# Designing a minibinder against the sulfurtransferase subunit TusB

This site on TusB, a sulfurtransferase complex subunit from Colwelliaceae, posed a mixed chemical problem. Nonpolar side chains on a helix lay beside a strand with polar backbone groups, and a binder had to cover the former without leaving the latter short of hydrogen bonds. The starting design was a 79-residue minibinder.

Target sequence: MTTLHLIKQSQFNTNVFSLCGALLSKDDAIVLLDDGVYNTKHPEFAALVSALGENVKDNVFVIEHHFVARGLTNLQAQISSIPMTKLVDLSLAHDKTVTW

Starting design: SRKRRRLERMAREDAREIKRRLRRAFPDYPYIDVSYVPVSASDDLDSMEFEFYITMRKAGSRRSRGGEFNAPRIRFRNR

Folding the sequences together gives this model.
Amino acid sequence: MTTLHLIKQSQFNTNVFSLCGALLSKDDAIVLLDDGVYNTKHPEFAALVSALGENVKDNVFVIEHHFVARGLTNLQAQISSIPMTKLVDLSLAHDKTVTW
Amino acid sequence: SRKRRRLERMAREDAREIKRRLRRAFPDYPYIDVSYVPVSASDDLDSMEFEFYITMRKAGSRRSRGGEFNAPRIRFRNR
Repeated sequence: MTTLHLIKQSQFNTNVFSLCGALLSKDDAIVLLDDGVYNTKHPEFAALVSALGENVKDNVFVIEHHFVARGLTNLQAQISSIPMTKLVDLSLAHDKTVTW
Repeated sequence: SRKRRRLERMAREDAREIKRRLRRAFPDYPYIDVSYVPVSASDDLDSMEFEFYITMRKAGSRRSRGGEFNAPRIRFRNR
């Protein structure tokens, strides 16, 4: 059983990151989109991502259009920037989708 | 129907698992409530979406006196 986590909110506004981290399993994936892209700039981001270990690049994604549209730069090298079409593929590859 | 009951059973199991994980992850918040409501279903009932509500409170605190964990509303889609 694997879960795709869609994070549309930022830890700056609510404890979305902390809750997601508590419910995250080894083979889950995370997509940051909408205001969720701001999580990449939050002090707690590294701690959540470290729960995925060496698979960070393979399991944490940012929707490129949303990241660029918000004027953000310097995405961490281990985080993959993806188009919305990849999000559809990830949705089909996981048993469950959770939106934060 | 049989399909709807399966999806509702999955949501009930999800709520139990969420509560168990949160109790382990947030020991300062021993009072945890997880409730959910259906919000949508596909036409063929192959998937349903549920909205989950999580309330967590610290030991020894009254409700609404700053002892609650600030939690977002969460949506689960099961297939």

All structures and binding effects here were computed rather than measured, and may be mistaken. Each variant was built from the best design so far, called the baseline, and compared with it. Mutations always refer to the binder.

## 1. D14E, F69A and P72Y

In the starting design, Asp14 formed a salt bridge with target Lys96, Phe69 lay against target Asn15 and Leu19, and Pro72 met target Val16 and Leu19. The predicted call on mutating them together was weaker binding. No reliable pose emerged. Removing one ring and crowding in another may have spoiled the fit around target Leu19.

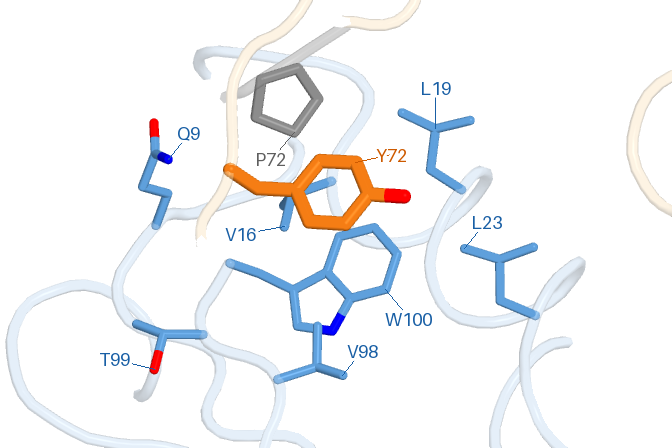
P72Y is laid onto the earlier pose, with the old side chain gray, the new one orange and target residues, including Val16, Leu19 and Trp100, blue. Throughout, dashed lines are the polar contacts of just the one model drawn; a bond that most other predictions lack is treated as absent in the text.

## 2. F69P, N70A and A71Q

Beside Phe69, the binder's Asn70 hydrogen-bonded to target Thr14 and Asn15, while Ala71 grazed target Thr14 and Leu19. Predicted affinity after these mutations turned out lower. Pro69 and Gln71 made no lasting contact, and Ala70 only brushed target Asn15. Proline lacks a backbone NH and alanine a polar side chain, which plausibly loosened this strand's hold.

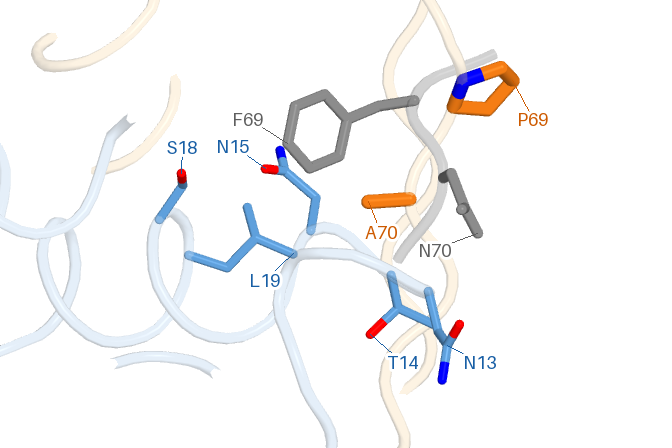
N70A and F69P are shown with target Thr14, Asn15, Ser18 and Leu19.

## 3. F26L, N78D and R79Y

Phe26 rested against target Ser18 and Ala22. At the binder's tail, Asn78 skimmed target Lys96, and Arg79 skimmed target Ser91, His94 and Asp95. Against the baseline, this variant was predicted to be a much poorer binder. It had no dependable pose. Either the lost aromatic ring or a more negative tail near target Asp95 could have contributed.

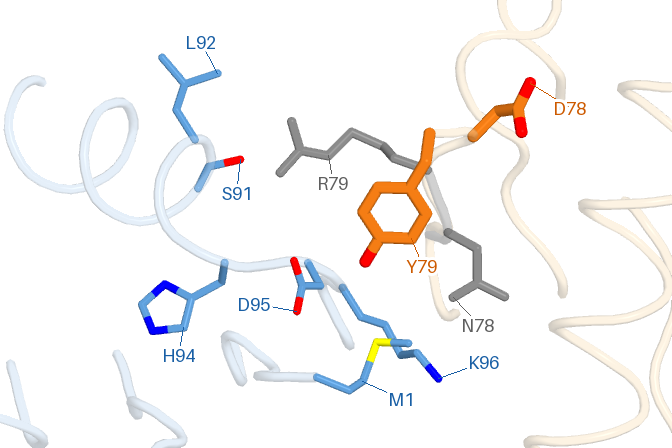
R79Y and N78D are laid onto the earlier pose near target His94, Asp95 and Lys96.

## 4. I74K

Ile74, on the binder's last strand, lay against target Trp100. The model marked I74K as probably a far worse binder. The complex could not be placed with confidence. The likely cause was putting a charge, which is costly to shield from water, where a branched hydrocarbon had covered an aromatic ring.

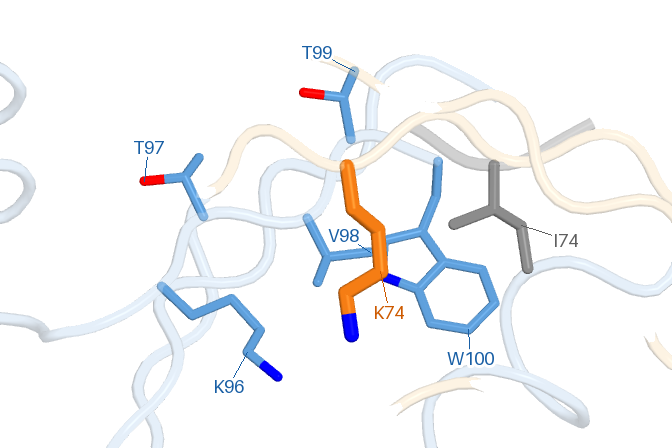
I74K is laid onto the earlier pose beside the target strand from Lys96 to Trp100.

## 5. R73Y

Arg73 made only glancing contact with target Gln9, Thr99 and Trp100. The computed verdict on R73Y was a loss. Tyr73 still skimmed target Thr99 and Trp100, while the binder's Phe76 lost contact with target Lys96. These small changes did not clearly explain the result.

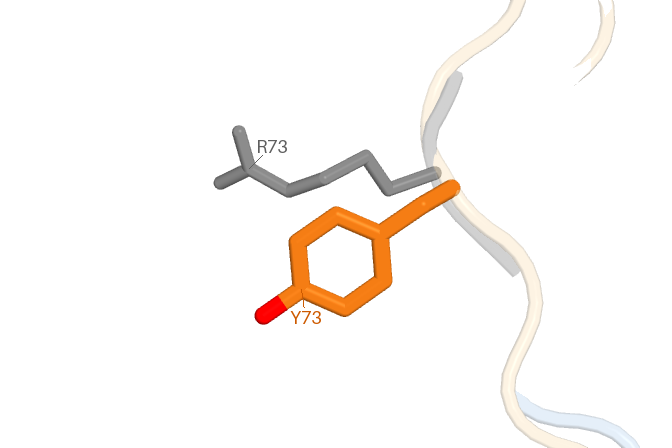
R73Y is shown with no target residue close enough to be drawn.

## 6. R75L

Arg75 paired through its backbone with target Thr99. Modeling suggested that, upon R75L, the binder gained a great deal of affinity, and this variant became the baseline.

The pose shifted, and Leu75 paired with target Thr97 instead, leaving Thr99 to the binder's Arg73. The strands had slid by two residues, a step that keeps side chains on the same face of a sheet. Binder Pro72 left target Val16 and took over Trp100 from Ile74, which now met target Lys96 and Val98. Binder Asn70 replaced Phe69 against target Leu19, and Glu68 gained a hydrogen bond to target Asn15. The benefit probably came from this new alignment, or register, since Leu75 itself made only a backbone contact.

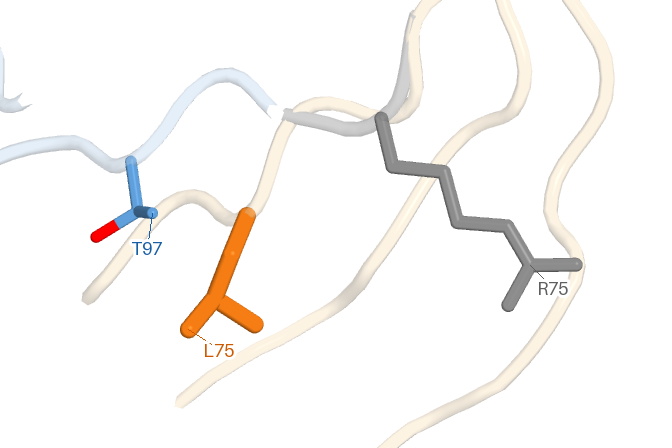
R75L is shown near target Thr97, with the old binder laid onto the new pose.

## 7. R21I, R73N and F76V

Arg21 lay along target Leu23 and hydrogen-bonded to Ser25 and the backbone of Leu23 and Leu24. Arg73 paired with target Thr99, and Phe76 touched target Lys96. The predicted call was no real difference, so the baseline stayed.

The pose moved again. Ile21 kept only the nonpolar contact, Asn73 lost the backbone pairing, and Val76 met target Val98. New contacts, including binder Leu22 with target Leu19, may have offset the losses.

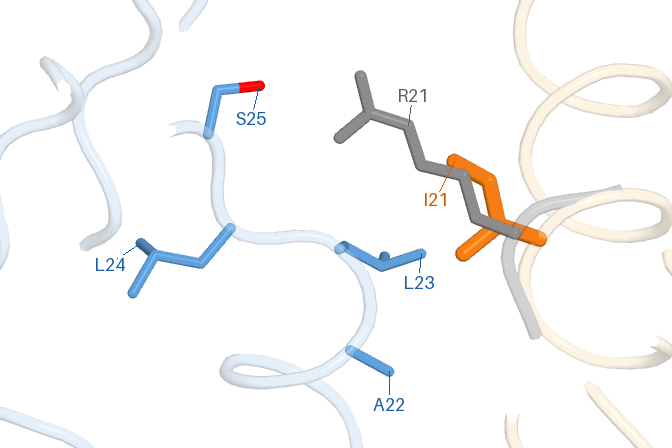
R21I is shown with target Ala22, Leu23, Leu24 and Ser25.

## 8. R21F

This mutation alone replaced Arg21, with its hydrogen bonds around target Leu23 and Ser25. Computed affinity following R21F came out far lower. No trustworthy pose was found. Because the Ile21 variant had managed without those bonds, the large, rigid phenyl group was the likelier problem.

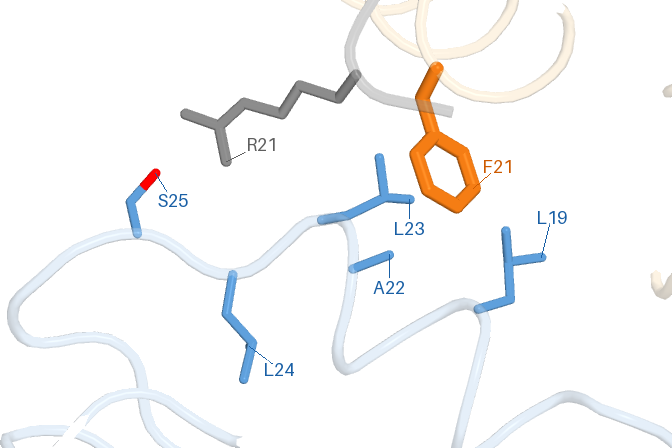
R21F is shown with target Leu19 and the stretch from Ala22 to Ser25.

## 9. R21M, M56F and R77Y

Alongside Arg21, this variant changed Met56, which touched target Leu19, and Arg77, which hydrogen-bonded to target Ser91. The mutations were predicted to leave the binder much weaker than the baseline.

Met21 kept only the contact with target Leu23, Phe56 still met target Leu19, and Tyr77 leaned on target Lys96 in place of the Ser91 bond. Binder Leu22 reached Leu19 as Phe26 lost it, and Glu68 let go of target Asn15. Crowding around Leu19 and fewer polar contacts were both possible causes.

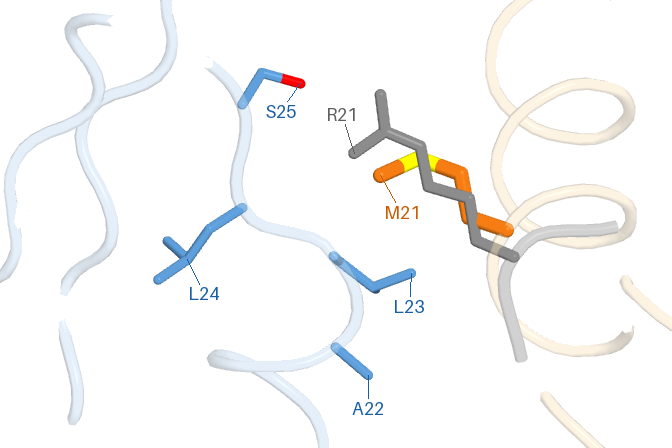
R21M is shown beside target Ala22 through Ser25.

## 10. I54T, R73K and R77K

Ile54 lay against target Trp100, while Arg73 and Arg77 bonded to target Thr99 and Ser91, respectively. The prediction labeled this combination as probably a much worse binder. It gave no credible pose. Both lysines preserved charge, which made the smaller, polar threonine beside the tryptophan a reasonable suspect, though it was never tested alone.

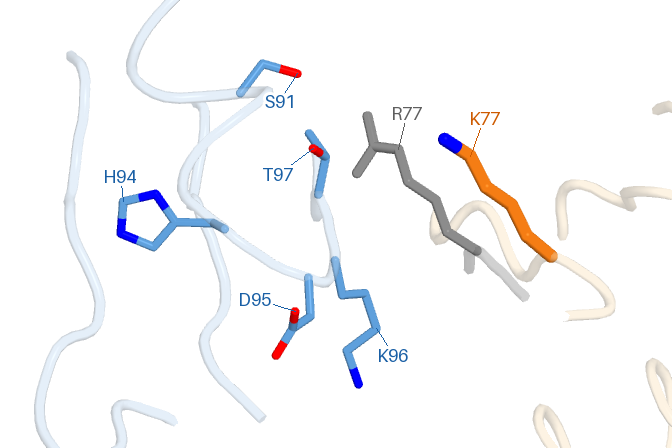
R77K is shown with target Ser91, His94, Asp95, Lys96 and Thr97.

## 11. R21H

Arg21, still bonded around target Leu23 and Ser25, was replaced with histidine. The computed verdict was neutral, and the baseline was kept. His21 only grazed target Ala22 and Leu23, again suggesting that the arginine's hydrogen bonds were dispensable. Its ring, smaller and more polar than phenylalanine's, may have been easier to accommodate.

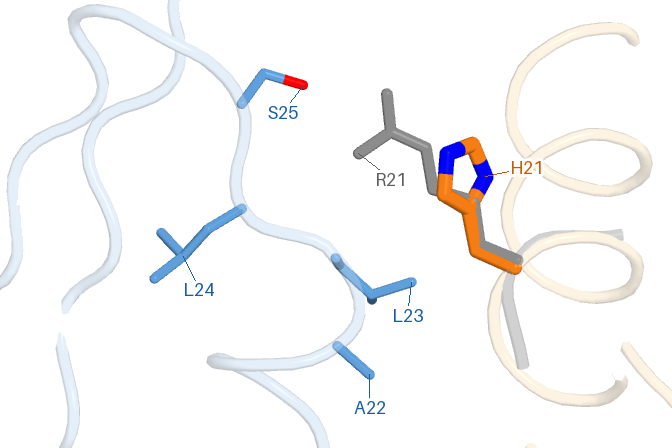
R21H is shown next to target Ala22, Leu23, Leu24 and Ser25.

## 12. I18M, R21K and I74V

Ile18 and Arg21 both touched target Leu23, and Ile74 sat against target Lys96 and Val98. Modeling suggested that the binder gained affinity with these mutations, and all three entered the baseline.

Met18 and Val74 kept their predecessors' partners, and Lys21 lost only the bond to target Leu24. Elsewhere, binder Ala25 reached target Ala22, and Phe76 reached target Met1. More flexible or smaller side chains may have let the surfaces settle closer, but no single mutation could be credited.

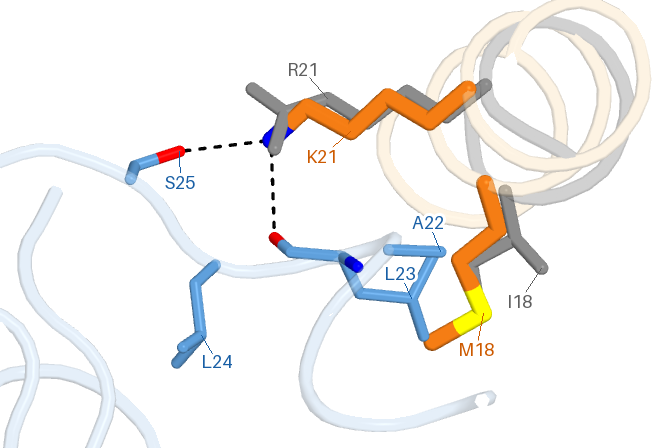
R21K and I18M are shown with target Ala22 through Ser25.

## 13. K21R, N70H and L75Y

Lys21 bonded to target Leu23 and Ser25, Asn70 bonded to target Asn15 and touched Leu19, and Leu75 paired with target Thr97. The predicted call was about even, leaving the baseline in place.

Arg21 regained the bond to target Leu24, and His70 kept only the Leu19 contact. Binder Arg77 exchanged its bond to target Ser91 for one to the His94 backbone. Tyr75 held the same backbone pairing, suggesting that the register did not need leucine specifically.

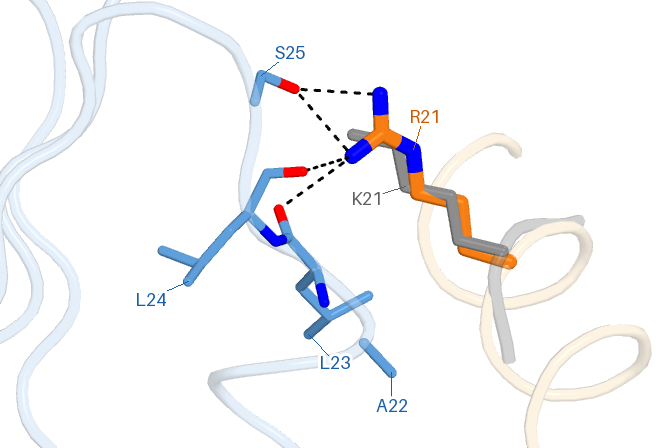
K21R is shown alongside target Leu23, Leu24 and Ser25.

## 14. L75M, R77L and R79D

Leu75 paired with target Thr97, Arg77 bonded to target Ser91 and the Asp95 backbone, and Arg79 formed a salt bridge with Asp95. Modeled affinity after these mutations turned out lower.

Met75 and Leu77 retained the backbone pairing, but the Ser91 bond disappeared, as did the contacts of binder Ala25 with target Ala22 and Phe76 with target Met1. Asp79 put a negative charge near target Asp95, so repulsion probably contributed.

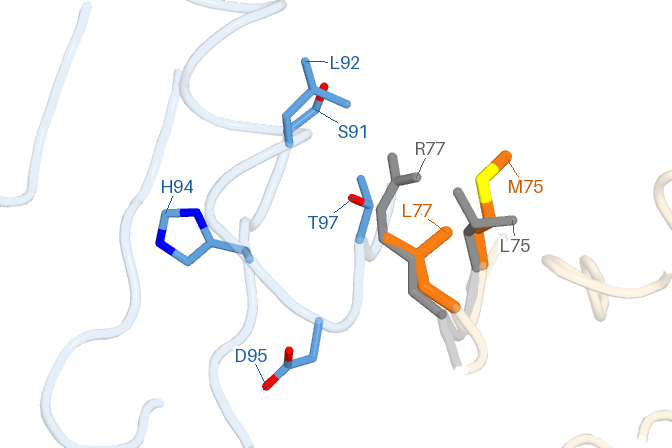
R77L and L75M are shown with target Ser91, Asp95 and Thr97.

## 15. M18I, V74I and L75R

These mutations restored starting residues where Met18 touched target Leu23, Val74 touched target Lys96 and Val98, and Leu75 paired with target Thr97. Relative to the baseline, the result was expected to be a far poorer binder.

Ile18 still met Leu23, but the original register returned, with Arg75 opposite target Thr99 and Ile74 against Trp100. Binder Ile54 lost Trp100, and Asn70 lost target Leu19. Since Ile18 and Ile74 had both been compatible with the shifted register, Arg75 was the likely cause.

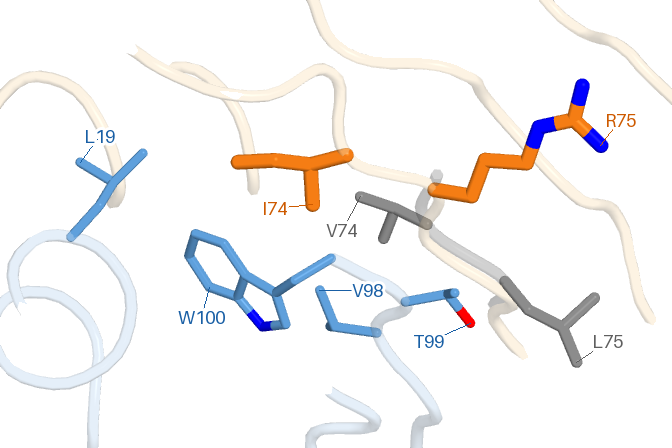
V74I and L75R are shown near target Val98, Thr99 and Trp100, with the old binder laid onto the new pose.

## 16. L22E, N70Y and R73K

Leu22 touched target Leu23, Asn70 met target Asn15 and Leu19, and Arg73 paired with target Thr99. The model marked this set as probably a neutral change, and it was not carried forward.

Glu22 lay against target Leu19 and Leu23, and Lys73 preserved the pairing. Tyr70 gave up the hydrogen bond but spread over target Asn15, Val16 and Leu19. That coverage may have balanced the charge at position 22 and the lost contact between binder Phe26 and target Ala22.

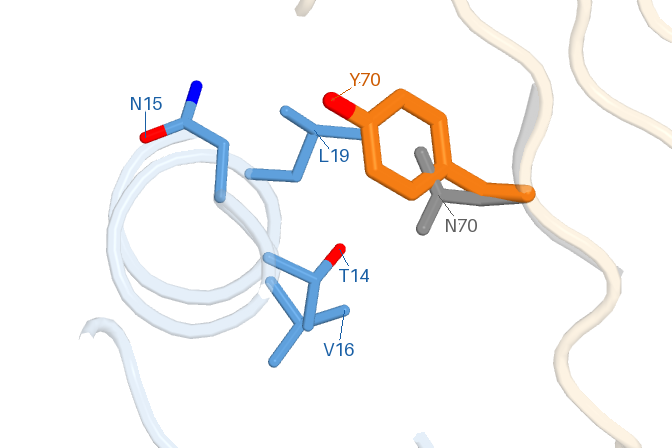
N70Y is shown with target Thr14, Asn15, Val16 and Leu19.

## 17. M10G, K21I and R79H

Met10 touched target Met1, Lys21 bonded to target Leu23 and Ser25, and Arg79 bridged to target Asp95. The computed verdict was a large loss.

Gly10 made no stable contact, Ile21 kept only nonpolar contact with Leu23, and His79 just brushed Asp95. Binder Phe76 also lost target Met1. An earlier Ile21 variant had been tolerated, so suspicion fell more on the missing salt bridge and on glycine, which tends to destabilize helices.

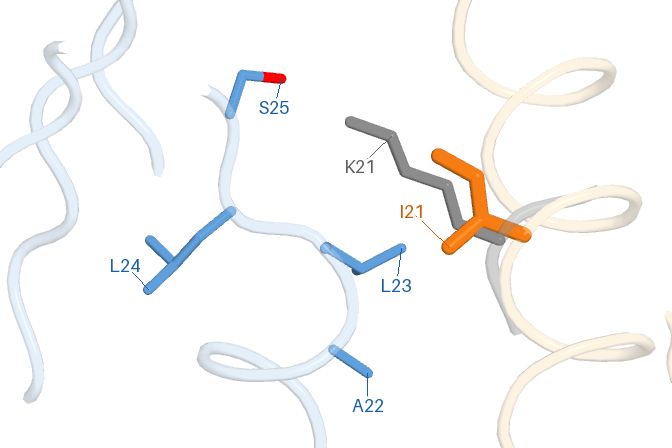
K21I is shown beside target Ala22 through Ser25.

## 18. M18E, F26H and P72I

Met18 touched target Leu23, Phe26 covered target Ser18, Leu19 and Ala22, and Pro72 met target Val98 and Trp100. Modeling suggested that the binder lost much of its affinity upon these mutations.

Glu18 left Leu23 for a salt bridge with target Lys96, and His26 held no consistent contact. Ile72 kept the proline's partners, though binder Ile54 lost target Trp100. The new salt bridge apparently could not repay the loss of nonpolar cover on the target helix.

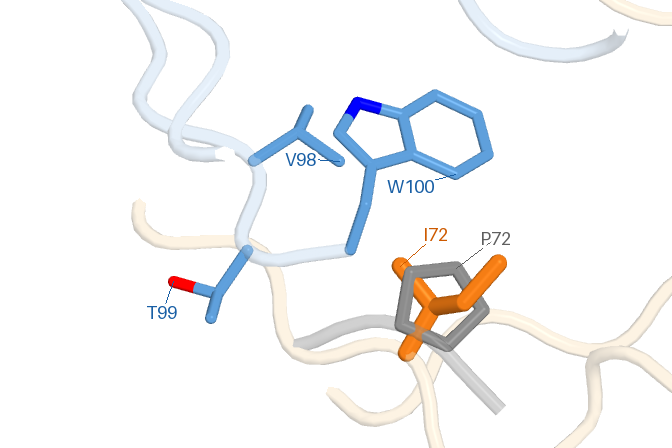
P72I is shown with target Val98, Thr99 and Trp100.

## What the predictions favored

The best design was variant 12, carrying I18M, R21K, I74V and R75L. It was predicted to bind far better than the starting design, with a confidently modeled interface.

Final design: SRKRRRLERMAREDAREMKRKLRRAFPDYPYIDVSYVPVSASDDLDSMEFEFYITMRKAGSRRSRGGEFNAPRVLFRNR

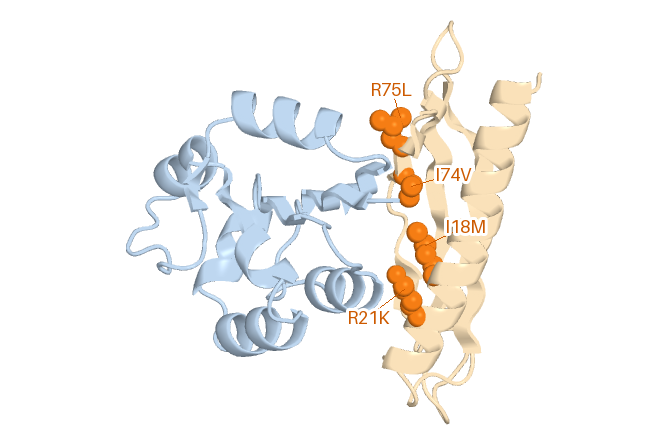
The final complex is shown with the target pale blue, the binder pale orange and side chains that differ from the start as orange spheres.

Above all, the predictions favored a particular strand register, with binder residues 73, 75 and 77 paired to the backbone of target Thr99, Thr97 and Asp95. Leucine, tyrosine and methionine at position 75 all supported it, whereas arginine went with the less favorable alignment.

They also favored nonpolar cover on both sides of the site. Binder Ile54, Pro72 and Val74 covered target Val98 and Trp100, while Met18, Leu22, Phe26 and Met56 covered the helix around target Leu19 and Leu23. Binder Met10 and Phe76 enclosed target Met1. At the edges, the preferred design matched charges, with Asp14 facing target Lys96 and Arg79 facing target Asp95. Positions 21 and 70 accepted several side chains, and their hydrogen bonds appeared optional.

The clearest things to avoid were Arg75, Phe21 and, as tested in the original register, Lys74 and Tyr73. On weaker evidence from combined mutations, the predictions also disfavored polar residues at binder positions 18, 26 and 54, glycine at 10, and removing the tail's arginines or placing an acid near target Asp95.